# A nanobody at an arginine-rich protein surface

We start with a nanobody of 119 residues, its acidic CDR3 lying against a basic patch on our target, a restriction endonuclease domain-containing protein from unclassified Gemmatimonadota. Every structure here is predicted, and every binding outcome is computed from those structures rather than measured.

Target sequence: MAGMRWARLQEDVDCKLRRGAWYRVTHVAGLEAIVDVNRRPLAVPSYVIEIVSTPPHTWTVVPQRHGGARLAAELGPRYGVCPSCRHRARLEERARAMTCTRCKGRFDIAWDEDYLGDG

Starting nanobody: DVQLVESGGGLVQAGGSLRLSCAASGFTIRDYEVYWGRQAPGKGREWVSGISSRDDNKAYASSVKGRFTISRDNAKNTLYLQMNNLKPEDTALYYCAKEDEETDDDAYWGQGTQVTVSS

Modelled complex:
């Protein structure tokens, strides 16, 4: 059984991982997982990520808490992160799905997920 | 290799204008968010202005809005900052930056070009 897995941050912490982005998981060992970032292995604590075994196929809706003036000005109070290429994009407010301008994939938008919550 | 080379800085009297250029190599400037930042003596880095990938959505820090204009020339792979009505407070090392496409953690930075505004 082929066991490809993907990881996304589930805690609002500062680390190398982009909030809302999915990364390939190459190994899980105890309190750490190894994910592929920029074609390099990166060890992250298991508690900060959620891992799935189904390929991600929806835009993550990310609340704007840590992006500072730059991301807020460019993308608004919430933005989408492409499940395929990790591109950040402005959300089309009434759209069910959106085409990524970087990778050209079309994915539904996870409006109801409440990713990283309001707190 | 990603490289960003700024030019166009110099000494200018208050009320004057300068146009900064940032020649990019190793990536296609249209496909990424790129921005200008500045660092005044003894202070931290301050984001100044950004332009989004492909759709040319432009944003400005409140301290420069109405005076500075960001643009890019995709044919020349170059980012510009037109600075009008310069003030002594605008004195800083100005640098351009490209987002890291996979992380929240890093941007690629140029070495910067000095702008000095005399009263």

Numbering runs sequentially along each chain, with no antibody scheme. In CDR3, E99, E102, D104, D105 and D106 share out salt bridges to the target's K16, R18, R19, R86 and R88. Nearby, binder residues E33, Y35, W47 and A59 meet a target helix carrying R70, A73 and E74, while CDR2 reaches the target's T101.

## Around the basic patch

Our first variant is Y35W/E99S, and taken as a pair, these edits may well loosen predicted binding. In the starting design, Y35 rests against target R70, and E99 pairs with target R18 and R88. The variant has no reliable pose, so we cannot separate added bulk from lost charge. We keep the start.

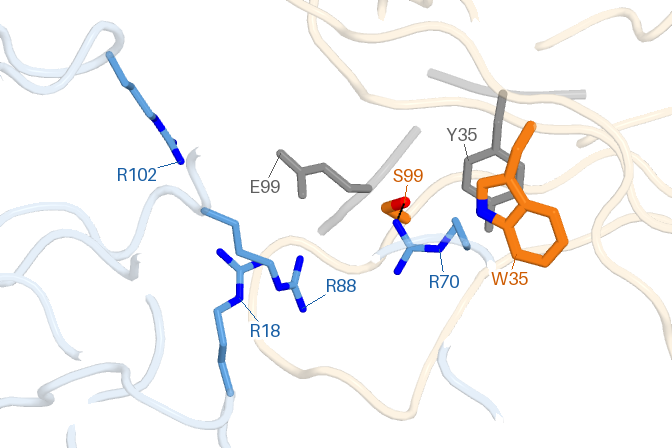
Y35W/E99S, with old side chains gray, new ones orange, and target R18, R70, R88 and R102 blue. These views use one predicted model apiece and draw its polar contacts as dashes; the text counts only contacts that most of the models share.

Next is R54Q/T103Y, whose predicted affinity seems lower than the running best's. R54 in CDR2 hydrogen-bonds to the backbone of target T101, while T103 in CDR3 lies against target K16 and bonds through its backbone to R18. Either site might be disturbed, but the variant cannot be placed with confidence, and we leave it behind.

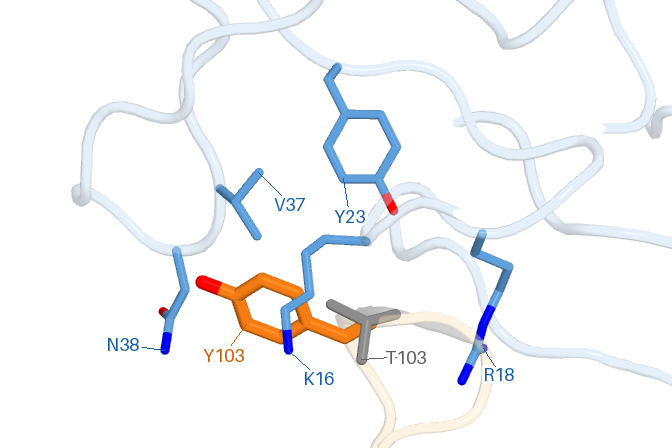
T103Y beside target K16, R18, Y23, V37 and N38.

With E33L/D56G/E101D introduced, computed affinity holds about steady. L33 gives up a salt bridge to target R70, but escapes the like charge of E74 and settles against E74 and L75. Binder D101 loses its backbone bond to target R18, and position 56 has no lasting contact. Gains and losses may cancel, and the start remains our running best.

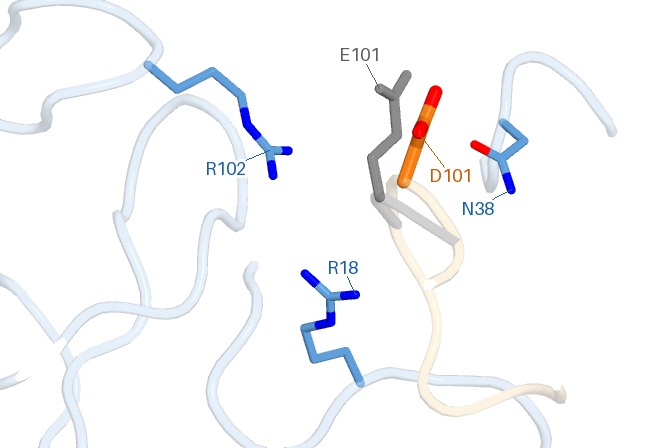
E101D beside target R18, N38 and R102.

With I51T/D104I, the binder is expected to grip worse. I51 only grazes target E74, whereas D104 forms salt bridges with target R19 and R88. Putting a hydrocarbon among those arginines is the likelier culprit, though there is no dependable pose to confirm it. Neither edit stays.

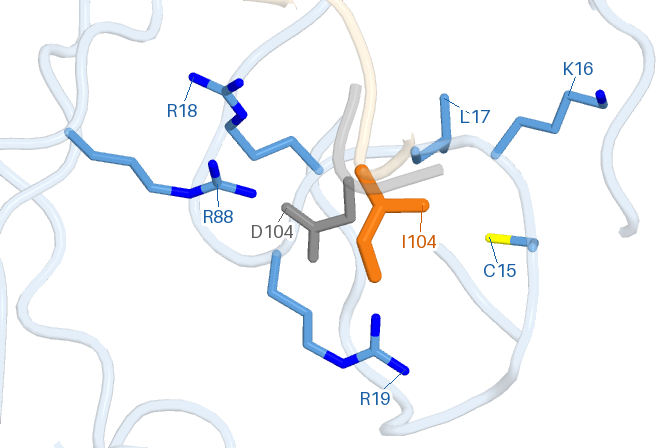
D104I with target residues including R18, R19 and R88.

## The target helix and the neighbouring arginines

Taken alone, Y35R may well bind more tightly than the running best, according to the prediction. Tyrosine simply leans on target R70; arginine keeps that contact and adds a salt bridge to target E74. Meanwhile, binder E33 switches partners from target R70 to R88. Reaching the helix's acid apparently outweighs sitting close to those arginines, and we carry Y35R forward.

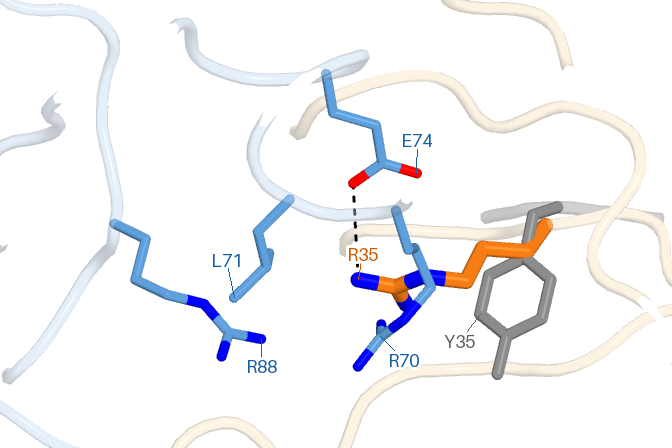
Y35R among target R70, L71, E74 and R88.

For I51R/D55K/E99Y/T103S, modelled affinity appears far lower, and no convincing pose emerges. In the running best, E99 pairs with target R18, R88 and R102. This variant removes that acid, adds positive charges at the fringe of CDR2 and trims the side chain beside target K16. The charge shift plausibly suits a basic surface poorly. We discard the set.

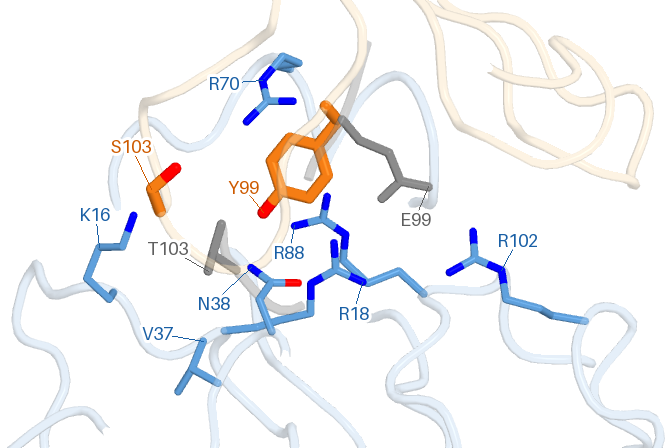
E99Y and T103S, laid onto the earlier design's pose, near target K16, R18, R88 and R102.

With E99A/D104K introduced, predicted affinity falls steeply. Between them, the original acids engage target R18, R19, R88 and R102. Alanine cannot form such pairs, and lysine would probably be repelled, although the variant's placement is too uncertain to show it. We keep both acids.

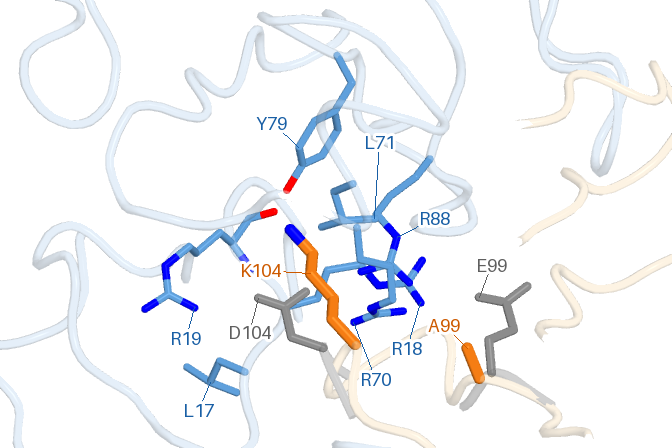
E99A/D104K, laid onto the earlier design's pose, near target R18, R19, R70 and R88.

With E33R/G50T/E101D, the binder is predicted to grip better. E33 sat near the like charge of target E74; R33 lies against that residue and hydrogen-bonds to the backbone of target R88. T50 gives E74 a hydrogen bond where glycine hardly reached it. In CDR3, the backbone of D101 bonds to target R102 as well as R18, although binder E99 loses its bridge to R18. Better complementarity around E74 is a reasonable reading, but the edits share the credit and all go forward.

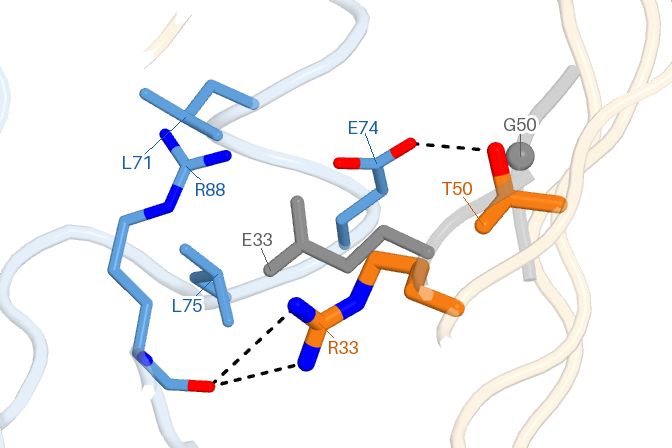
E33R and G50T with target L71, E74, L75 and R88.

## CDR2, CDR3 and the interface rim

Taken together, R54S/D100N/E102N may well leave predicted binding far weaker than the running best's. S54 loses the hydrogen bond to target T101, and N100 loses the one to target N38. N102 still hydrogen-bonds to target R86, but the salt bridge is gone, as is binder D106's bridge to target R70. Amides may be poor substitutes for charge here, and we drop all three edits.

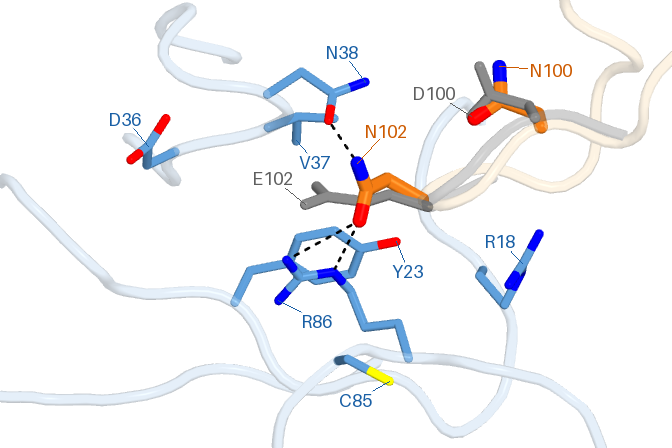
D100N and E102N near target R18, Y23, N38 and R86.

Seemingly, the R54G/N57Y variant's computed affinity is higher than the running best's. Glycine surrenders the bond to target T101's backbone, but removes a positive charge near target K104. Where N57 only brushed target R90, Y57 lies against it and hydrogen-bonds to both R90 and the backbone of target A73. Binder S53 also gains hydrogen bonds to target H87 and T101, perhaps because the loop settles differently. This pair goes forward.

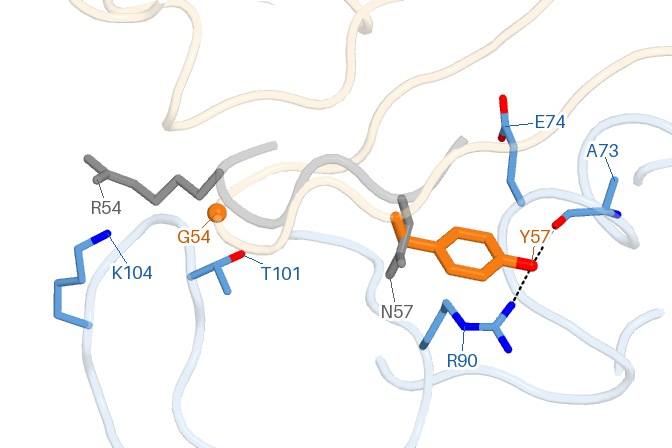
R54G/N57Y with target A73, E74, R90, T101 and K104.

With R30N/D56G/D105G/A107D introduced, modelled affinity rises. None of these positions has a steady target contact in the running best, and only D107 acquires one, a salt bridge to target R70. Elsewhere, binder R33 gains contact with target L75, while Y57 loses its bond to target A73 and E99 its bridge to target R102. The new charge pair is a tempting explanation, but it is not tested alone. We adopt all four.

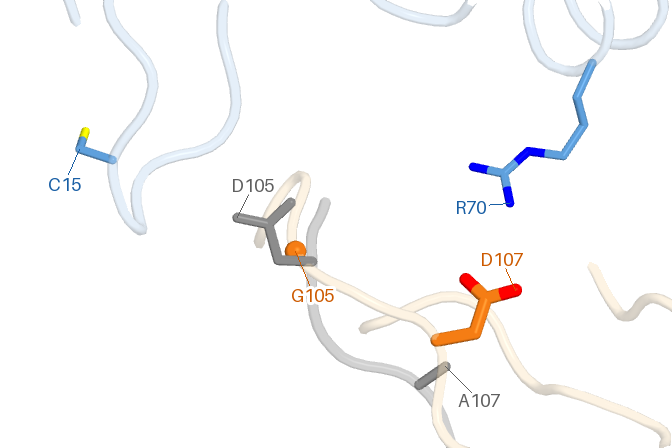
A107D and D105G with target C15 and R70.

## CDR1 and the middle of CDR3

With R35Y/E102D, the binder is expected to grip far worse. Restoring tyrosine removes the salt bridge to target E74, and binder T50 loses its hold there too, even though R33 now pairs with E74. The shorter D102 keeps its bridge to target R86 but misses the backbone of target N38. The reversal fits what Y35R showed us, though lost reach at 102 may contribute. We keep R35 and E102.

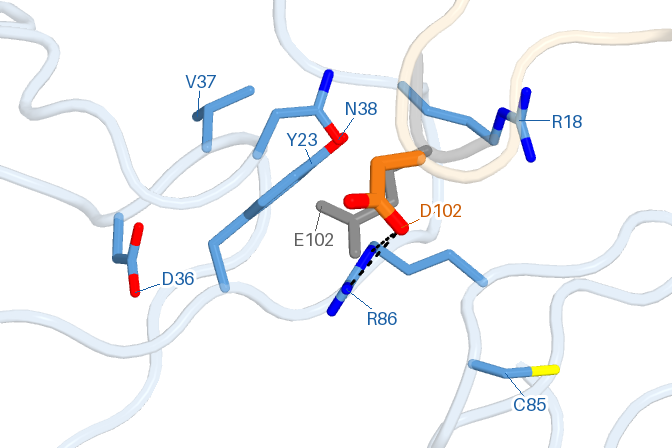
E102D near target Y23, N38 and R86.

Taken as a pair, D31W/D101Q may well bind less tightly in the prediction. Both positions keep their backbone bonds to target R102, and 101 keeps its bond to target R18. Beyond some lost packing between position 31 and R102, the contacts explain little; removing acids may weaken the broader electrostatic attraction. Both aspartates stay.

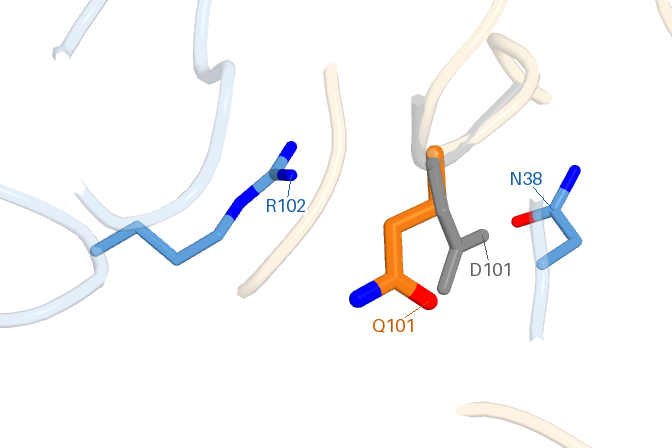
D101Q with target N38 and R102.

For Y57W/E102Y/T103Q/D104Q, predicted affinity seems far below the running best's. W57 still rests on target R90 and bonds to A73's backbone, while Q103 adds contact with target K16 and V37. But Y102 and Q104 forfeit the salt bridges to target R86, R18 and R88. The added contacts, even a bridge from binder D101 to target R102, apparently cannot compensate, so we set this variant aside.

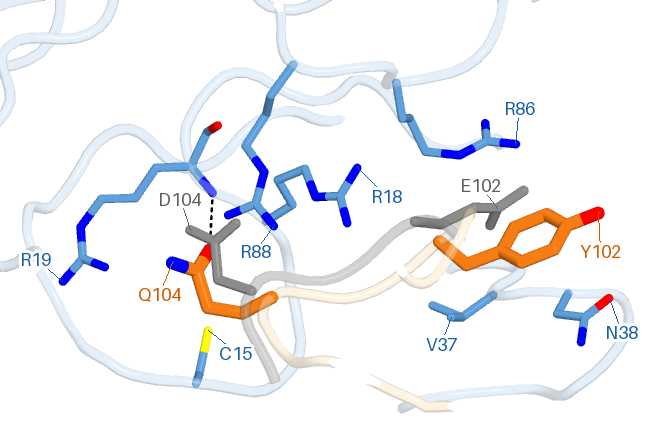
E102Y and D104Q near target R18, R19, N38, R86 and R88.

With G54S/D101N/T103Y/D104T introduced, computed affinity drops sharply. S54 sits more closely against target T101, and Y103 reaches target K16 and V37. However, N101 loses its backbone bond to target R102, and T104 merely skims target R18 and R88, where aspartate formed salt bridges. Lost charge and added bulk are both suspects, and the running best stands.

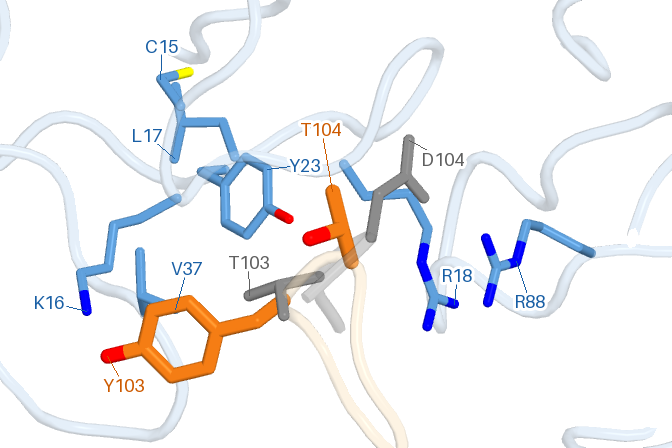
T103Y and D104T near target K16, R18, V37 and R88.

Taken alone, T103Y may well bind far less tightly, as modelled. Threonine's backbone bonds to target R18; tyrosine loses that bond and engages target N38 instead. Binder D101 gains a bridge to target R102, but R33 loses contact with target L75 and S53 its bond to target H87. This suggests that the large ring shifts how the nanobody sits, which could be costly even with every acid intact. We retain T103.

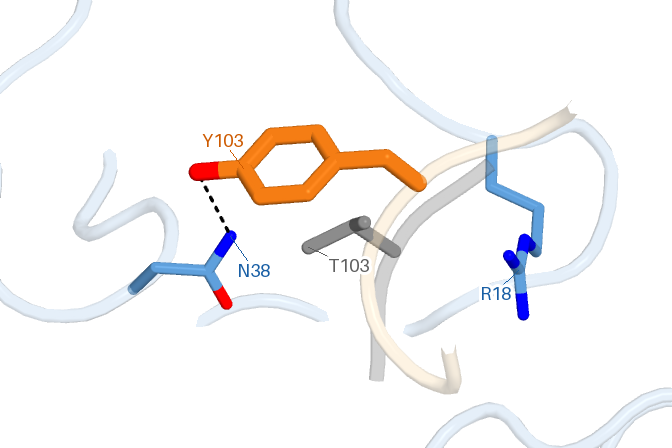
T103Y with target R18 and N38, the old binder laid onto the new pose.

## The whole interface

The best design overall is the one that emerges from R30N/D56G/D105G/A107D, also carrying Y35R, E33R/G50T/E101D and R54G/N57Y. Its interface is confidently modelled, and its predicted binding is far better than the start's.

Final nanobody: DVQLVESGGGLVQAGGSLRLSCAASGFTINDYRVRWGRQAPGKGREWVSTISSGDGYKAYASSVKGRFTISRDNAKNTLYLQMNNLKPEDTALYYCAKEDDETDGDDYWGQGTQVTVSS

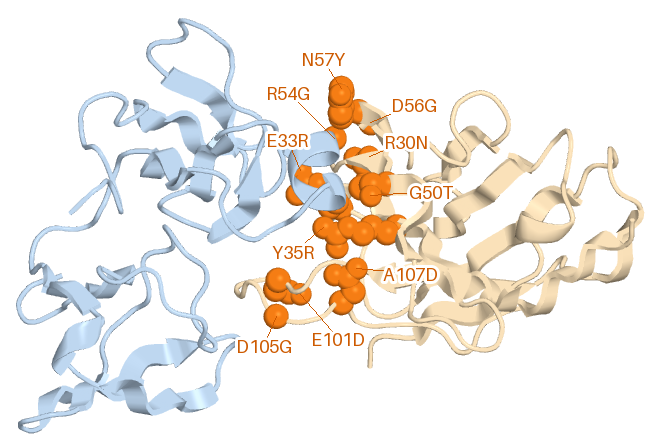
The final complex, with the target pale blue, the binder pale orange, and side chains that differ from the start as orange spheres.

So what does this target want? The predictions favor an acidic CDR3: E99 facing target R88, E102 reaching target R86 and N38, D104 between target R18 and R88, and D107 beside target R70. They also favor keeping aspartates at binder positions 31 and 101, and a compact threonine at 103.

At the target helix, they favor a different chemistry, with arginine at binder position 35 pairing with target E74, accompanied by R33 and T50, while W47 and A59 rest against the helix. In CDR2, they favor glycine at 54 together with tyrosine at 57 against target R90, leaving S53 to bond with target H87 and T101.

Only Y35R and T103Y are tested singly, so the other preferences are inferred from combinations and contacts. On that evidence, the predictions advise against neutralizing or reversing the CDR3 acids that face arginines, giving up the binder's R35, or placing tyrosine at 103.